Student: The target is phosphatidylglycerophosphatase and protein-tyrosine phosphatase 1, and the binder is a 66-residue minibinder.

Target sequence: MFARLSFYPTLMYNLIMERISSRNWYDRIDDFVILGALPFPSMTEHLVENENVKAVISMNEDYELWFANDGNKWKEAGVQFLQLPTIDFFRTPCQNKLQEGVQFMNEFIARNGEVINGNKPTIYVHCKAGRTRSATLVGCYLMRRYSWPPEKAVHFMIDKRPHILLGGKQWKALNTFYQENITSQTSD

Starting design: MRRRHRSREELIRASEKANDDFEYYAKRLEENPGNISNEEMREFMRKAFRFYRAIFKLLALLLRSQ

Modelled complex:
């Protein structure tokens, strides 16, 4: 009940803020990854045609996708869809979901990153606002892909999407991912 | 003109805090719905009121700028 009481009004807030501020609904993080808020079905053609989106990772729970594309709708548009449902804000994606998401992103990039014509396929990673749940996953992706410590990955994302909001639980998840998946692969 | 510009920026910042507080408390209560104290419910209602007031002000700003 309380989640639904806050979900739609805060989604409305996000829409208003996009219109009256410098906030973008989504921002490109690197050559392959876009971090953004909930993509409405009306955005599908734009994302596919103008941003060359070929995969979507959603951190949303099922009820949050009521006005959004489900997996079948993305598949009809030729887009792979991975859902990693995560309760918003003060719960973070568990380590298994972070590992699954990063693996999906790396496998997608490995398969598609050899396209040399500048039309590289992209992955749209999102939650409701593109600020917390999805930003945590993209932070883990950056750490793995570029061998960056958590602080550098987060500063890089903030340079691209300034309204990212990471709290103590998200920082803990980033540090845990780094220790278990990045530092362990370097020498021990 | 400058007054309006300053007020817009201050409204945006206050609205962001109100939005983040409202989301935080709503999600906190959702995790433990059977253990909500009277003080927790009052705090949620205060955050909700501040957020809805902010939404109304943002909508008014948007409509005036159209």
């Amino acid at each position: 009940m309380f989640a639904r009481l806050s979900f739609y009004p805060t989604l409305m807030y996000n829409l208003i803020m996009e219109r009256i501020s410098s906030r973008n609904w989504y921002d490109r993080i690197d050559d392959f990854v876009i971090l953004g808020a909930l993509p409405f079905p009306s955005m599908t053609e734009h994302l596919v045609e103008n941003e060359n989106v070929k995969a979507v990772i959603s951190m949303n729970e099922d009820y949050e996708l009521w006005f959004a594309n489900d997996g079948n709708k993305w598949k009809e548009a030729g887009v792979q869809f991975l859902q990693l449902p995560t309760i918003d804000f003060f719960r973070t994606p568990c380590q298994n979901k972070l590992q699954e998401g990063v693996q999906f992103m790396n496998e997608f990039i490995a398969r598609n990153g050899e396209v040399i014509n500048g039309n590289k396929p992209t992955i749209y990673v999102h939650c409701k606002a593109g600020r917390t749940r999805s930003a945590t996953l993209v932070g883990c992706y950056l750490m793995r892909r570029y061998s960056w410590p958590p602080e550098k990955a987060v500063h890089f994302m903030i340079d691209k999407r300034p309204h990212i909001l990471l709290g103590g639980k998200q920082w803990k998840a980033l540090n845990t991912f780094y220790q278990e998946n990045i530092t362990s692969q370097t020498s021990d | 003109m400058r007054r309006r510009h300053r007020s817009r920026e201050e409204l945006i910042r206050a609205s962001e805090k109100a939005n983040d507080d409202f989301e935080y408390y709503a999600k906190r209560l959702e995790e433990n719905p059977g253990n909500i104290s009277n003080e927790e419910m009052r705090e949620f209602m205060r955050k909700a009121f501040r957020f809805y007031r902010a939404i109304f002000k943002l909508l008014a700003l948007l409509l005036r700028s159209q």

How does this design sit on the target?

Tutor: Every structure and binding effect discussed here is predicted, and nothing is measured. The binder lays two helices along a largely hydrophobic helical stretch at the start of the target sequence. At one end, binder A26, L29, I36, M41 and F44 gather around target F2, while binder E30 hydrogen-bonds to the nearby backbone. Further along, F51, Y52, I55, L58 and L62 of the binder's second helix cover a strip that includes target P9, Y13 and I20. The first helix supplies salt bridges: binder E16 to target R23 and R131, binder D20 to target R131, and binder E23 to target K128. Each variant is compared with the baseline, meaning the best design so far.

Student: What does I55L do in the second helix?

Tutor: It is predicted to be helpful and becomes the baseline. Both side chains rest against target Y13, but with leucine, other contacts appear: binder F22 meets target T10, binder L58 meets target M17, and binder L62 meets target I16. Moving the side chain's branch away from the backbone may let the helices settle more closely onto the target.

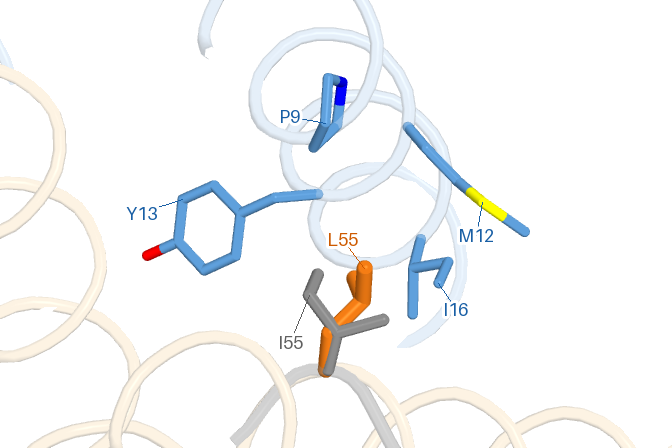
I55L is shown with target P9, M12, Y13 and I16, with the old side chain gray, the new one orange and target residues blue. Throughout, dashed lines are the polar contacts of just the one model drawn; the text counts only contacts that most of the models share.

Student: And D20G, in the first helix?

Tutor: This variant outperforms the baseline in silico, so the swap stays. Glycine gives up the aspartate's salt bridge to target R131 and makes no lasting contact itself, while binder E16 gains a hydrogen bond to target Y13. Perhaps removing a neighboring negative charge frees E16 to take a better position.

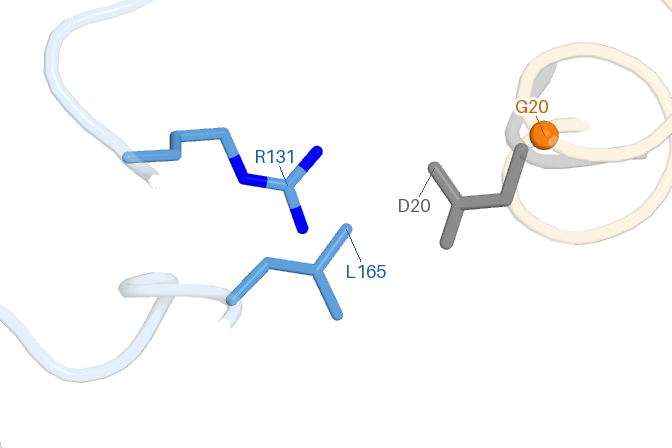
D20G is shown beside target R131 and L165.

Student: How about R8E+E23D, both in the first helix?

Tutor: The pair is predicted to be harmless, but brings no gain and is not kept. Binder position 8 loses its hydrogen bond to the backbone of target I20. Binder D23 retains the salt bridge to target K128, loses one to target R91, and hydrogen-bonds to target S6 instead of T10. It also lies against target F89 and near the like-charged D88. These changes may roughly offset one another.

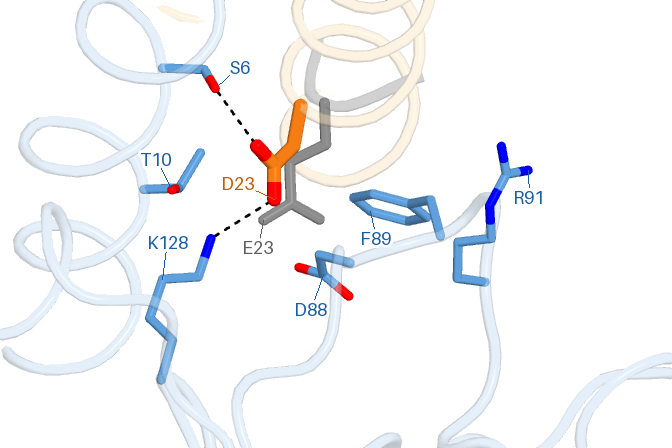
E23D is shown among target S6, T10, D88, F89, R91 and K128.

Student: What happens with F22L+L62R, one swap in each helix?

Tutor: It underperforms by a large margin in silico and is dropped. In the baseline, binder F22 lies against target S6 and P9, and binder L62 against target I16, R19 and I20. The variant cannot be placed reliably, so its contacts are unknown. A positive charge could be unwelcome on that greasy patch beside target R19, and losing the aromatic ring could also cost something, but neither swap can be singled out.

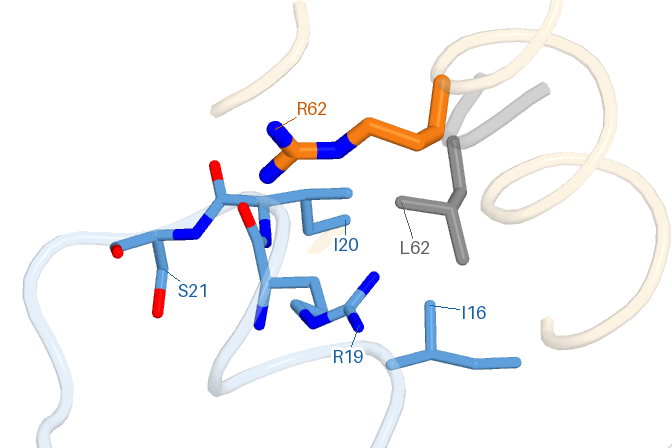
L62R is shown near target I16, R19, I20 and S21, with the variant laid onto the earlier design's pose.

Student: What about K27G in the first helix together with F44Y in the second?

Tutor: K27G+F44Y is predicted to be helpful, and both swaps carry forward. Binder K27 leans on target F89, whereas glycine only grazes target F90, and binder Y24 and R28 now settle against that same F90. The ring at binder position 44 stays on target F2. Removing the lysine may make room for the target's aromatic loop, though the tyrosine could contribute too.

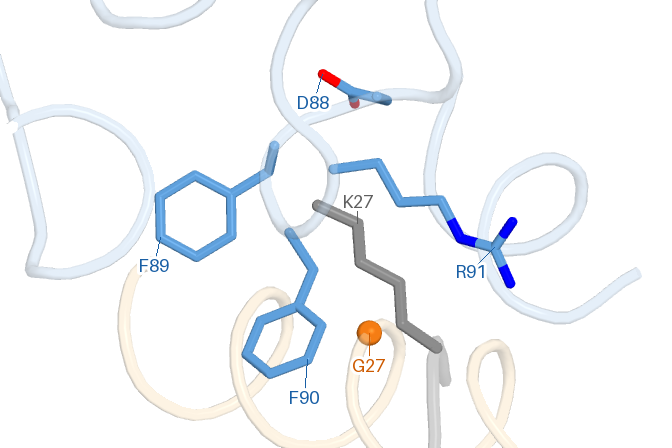
K27G is shown with target D88, F89, F90 and R91.

Student: How does S65E fare, near the end of the second helix?

Tutor: It makes no clear difference in silico, and the baseline stands. Serine has no persistent partner, and glutamate merely brushes target I20. Binder Y24 and R28 leave target F90, and binder M41 leaves target F2, without evident cost.

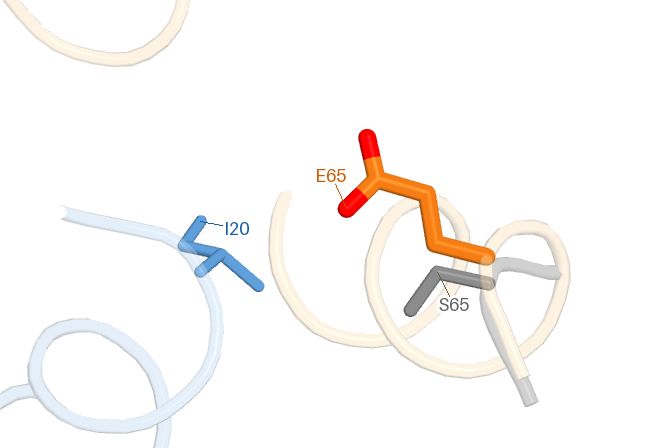
S65E is shown next to target I20.

Student: And L55I, in the second helix?

Tutor: That swap is predicted to be harmful, so leucine stays. Binder L55 reaches target P9, M12 and Y13, while isoleucine misses M12. Binder E16 also loses its hydrogen bond to target Y13 and its salt bridge to target R131, though it now touches target M17. The comparison favors leucine in both directions, suggesting that shape matters here beyond hydrophobicity.

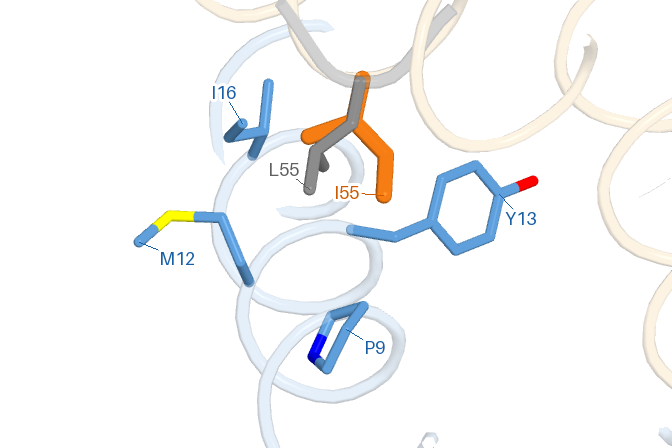
L55I is shown with target P9, M12, Y13 and I16.

Student: What does E23D do by itself in the first helix?

Tutor: It underperforms in silico and is set aside. Binder E23 lies against target T10 and F89 and pairs with target K128, despite the nearby negative D88. Aspartate, a carbon shorter, only skims target T10. Reach seems to matter on this baseline. In the earlier R8E+E23D variant, aspartate does reach target K128, so the penalty probably depends on the surrounding sequence.

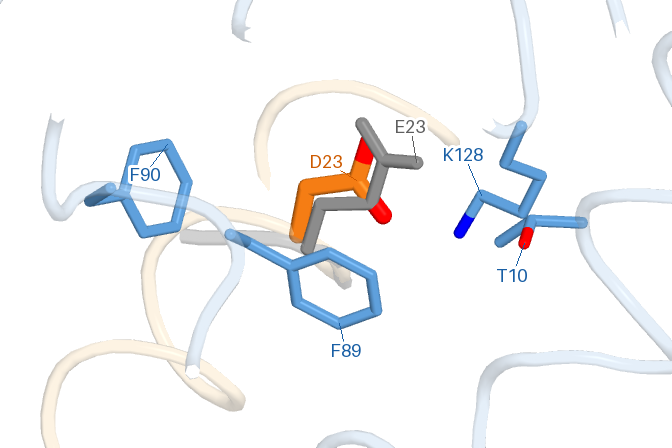
E23D is shown with target T10, F89, F90 and K128.

Student: How about I12V+Y52F, spanning both helices?

Tutor: Together they are predicted to be harmless, leaving the baseline unchanged. Binder position 12 still touches target M17, and binder position 52 still touches target P9. Neither contact appears to need the methyl or hydroxyl group that is removed.

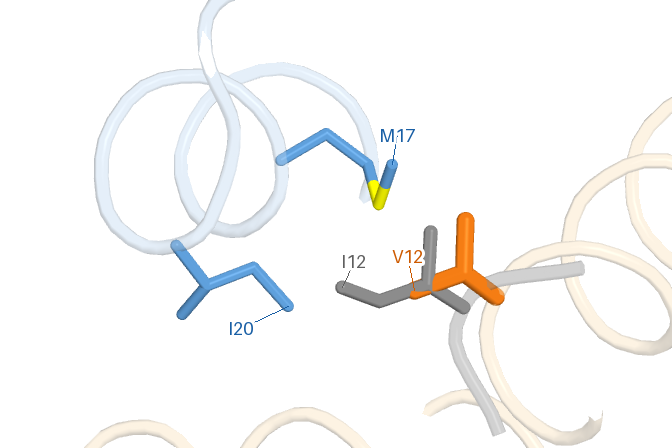
I12V is shown beside target M17 and I20.

Student: What comes of L59I in the second helix?

Tutor: It performs about level with the baseline in silico and is not adopted. Leucine rests on target I16, which isoleucine scarcely reaches, and binder R28 leaves target F90. This position seems less sensitive to branching than binder position 55.

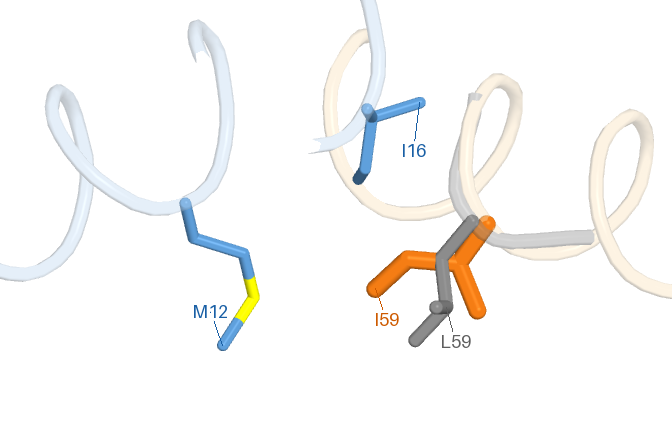
L59I is shown with target M12 and I16.

Student: And Y24S, in the first helix?

Tutor: The swap is predicted to be harmful, so tyrosine remains. Both residues contact target F90, so that contact alone does not explain the result. Elsewhere, binder F22 loses target T10 and binder A26 loses target F2, while binder E23 moves away from target D88. The small, polar serine may alter how the helix sits.

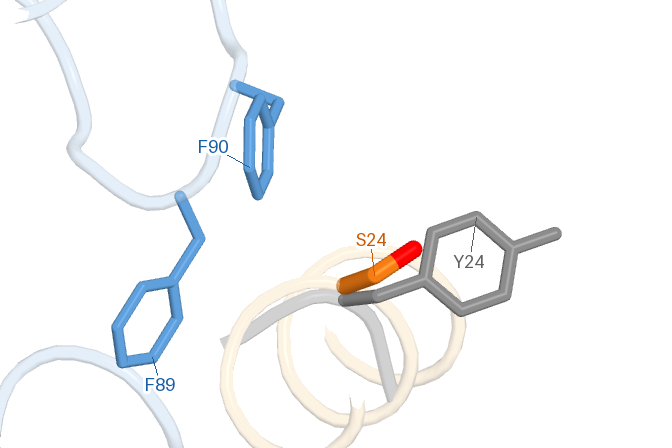
Y24S is shown beside target F89 and F90.

Student: What happens with I12M+F22Y, both in the first helix?

Tutor: The pair outperforms in silico and becomes the baseline. The binder's new methionine keeps the contact with target M17 and extends to I20, plausibly because its long, flexible chain suits that hydrophobic patch. Binder Y22 lies against target S6 and T10 just as phenylalanine does, and binder Y24 loses target F90. The swaps come together, so the credit cannot be divided.

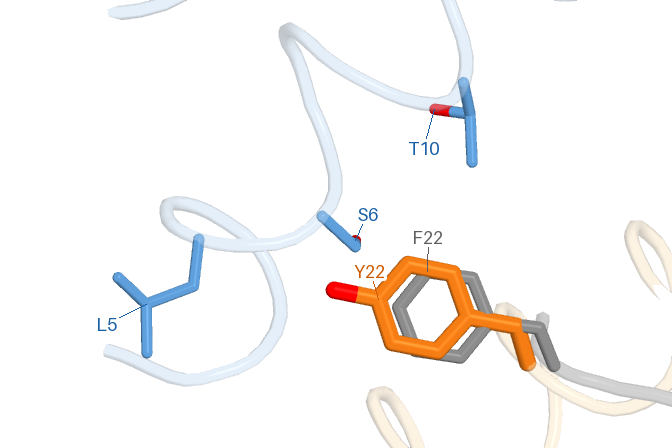
F22Y is shown with target L5, S6 and T10.

Student: How does P33E fare, in the loop between the helices?

Tutor: It is predicted to be very harmful, and proline is retained. Proline has no stable target contact, and glutamate only grazes target M1. However, binder E30 loses its hydrogen bond to the backbone of target M1, and binder A26 leaves target F2. Distant contacts move too, with binder M12 trading target I20 for S21. Proline's rigidity may hold the turn in a shape that positions both helices.

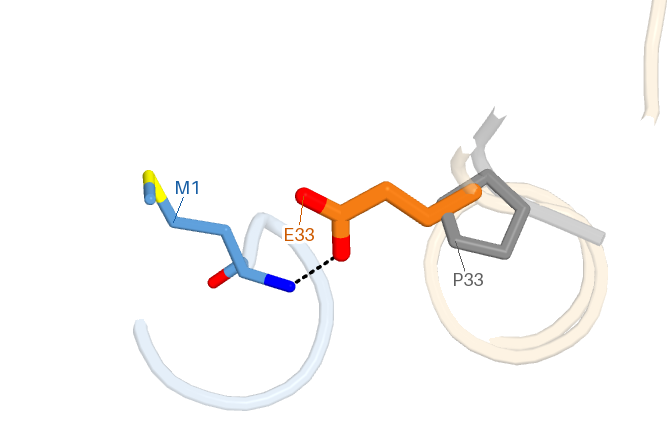
P33E is shown near target M1.

Student: What about E16S in the first helix?

Tutor: This variant underperforms in silico and is not kept. Glutamate hydrogen-bonds to target Y13 and forms salt bridges with target R23 and R131, whereas serine makes only glancing contact with them. It likely lacks both the length and the negative charge that this basic patch favors.

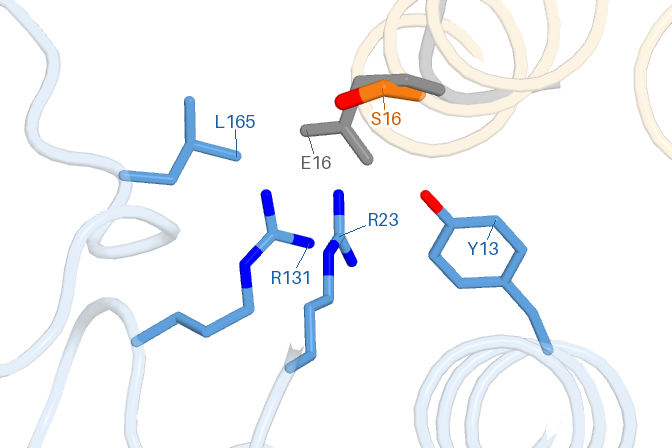
E16S is shown with target Y13, R23, R131 and L165.

Student: And L58F, in the second helix?

Tutor: It underperforms badly in silico, so leucine stays. Binder L58 nestles among target Y13, I16 and M17. Phenylalanine keeps those partners and adds target I20, but binder R8 and M12 both stop resting against I20. The bulkier ring may crowd its neighbors, so a wider reach for one residue need not improve the whole interface.

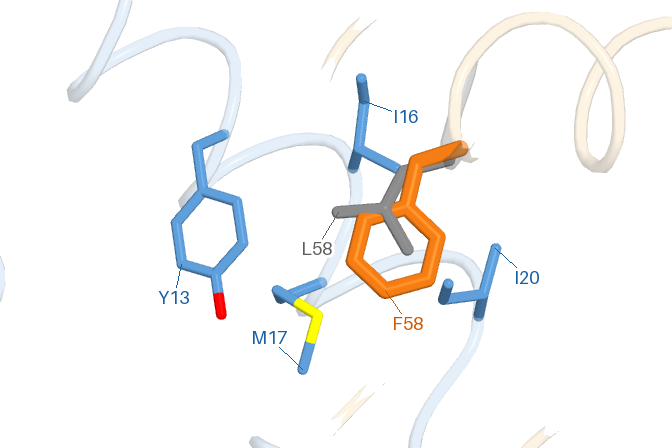
L58F is shown among target Y13, I16, M17 and I20.

Student: What does S65E do on the current baseline?

Tutor: Again it is predicted to be harmless, with no gain to carry forward. Glutamate skims target I20 where serine has no regular contact, and binder R8 no longer lies against I20. This end of the helix appears peripheral.

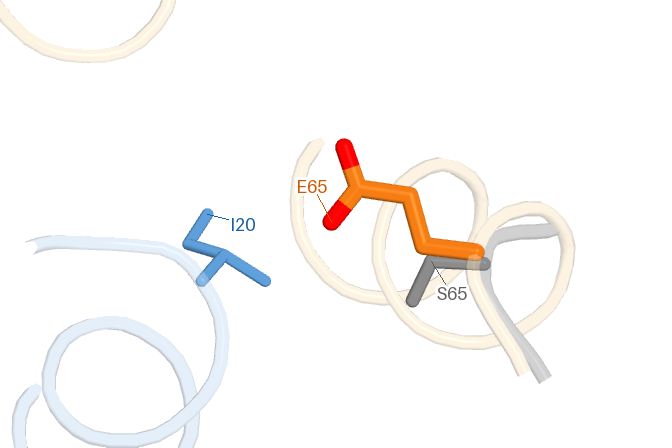
S65E is shown alongside target I20.

Student: How about A26V in the first helix?

Tutor: The effect is neutral in silico, and alanine remains. Alanine touches target F2, while valine also reaches target A3, S6 and F89, and binder E31 gains a salt bridge to target K169. The contacts do not explain why no benefit follows.

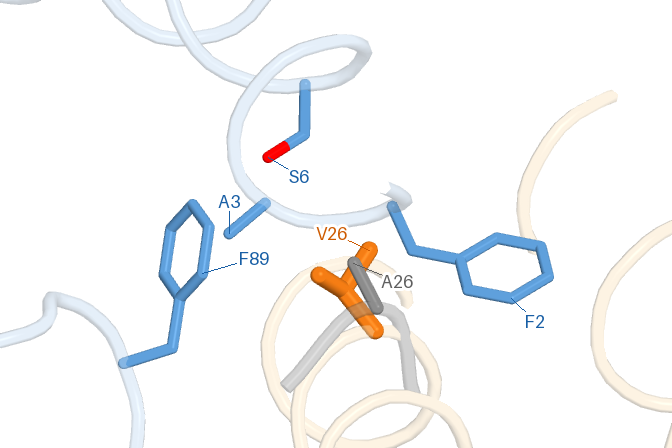
A26V is shown with target F2, A3, S6 and F89.

Student: What comes of Y24L+R28E, both in the first helix?

Tutor: The combination is predicted to be strongly harmful and is discarded. In this baseline, neither binder Y24 nor R28 holds a consistent target contact. Leucine gains one with target F90, and glutamate makes none, so the contacts leave the drop unexplained. The charge reversal or the lost ring could be responsible.

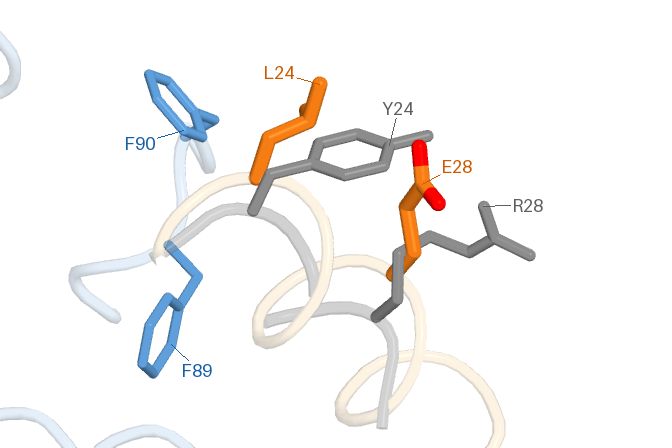
Y24L+R28E is shown beside target F89 and F90.

Student: Which design comes out best overall?

Tutor: The one carrying I12M+D20G+F22Y+K27G+F44Y+I55L. It far outperforms the starting design in silico, and its interface is predicted with confidence.

Final design: MRRRHRSREELMRASEKANGDYEYYAGRLEENPGNISNEEMREYMRKAFRFYRALFKLLALLLRSQ

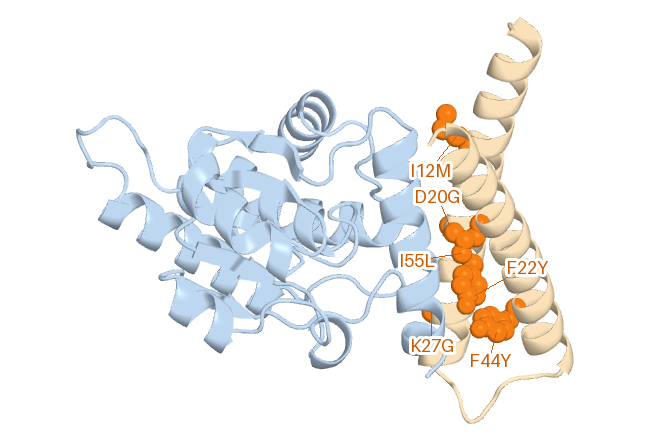
The whole final complex is shown with the target pale blue, the binder pale orange and the side chains that differ from the start as orange spheres.

Student: So what does this target want from a binder?

Tutor: The predictions favor a closely fitted hydrophobic face along the target helix from P9 to I20. Binder F51, Y52, L55, L58, L59 and L62 supply it, joined by binder M12. Leucine is preferred over isoleucine at 55 and over phenylalanine at 58, while 52 and 59 tolerate conservative swaps. Binder Y22 sets an aromatic ring against target S6 and T10, and binder A26, L29, I36, M41 and Y44 surround target F2.

They also favor long acidic side chains beside that face: binder E16 for target Y13, R23 and R131, and binder E23 for target K128. Binder E30 holds the backbone at the target's start, probably aided by proline at binder position 33. Glycine is preferred to aspartate at binder position 20, and glycine at 27 is favored in combination with Y44.

The predictions argue against shortening binder E16 or E23, replacing Y24 with serine, enlarging L58 or exchanging the loop proline for glutamate, and against the pairs F22L+L62R and Y24L+R28E. Overall, they favor side chains whose shape and reach let their neighbors stay seated on the target.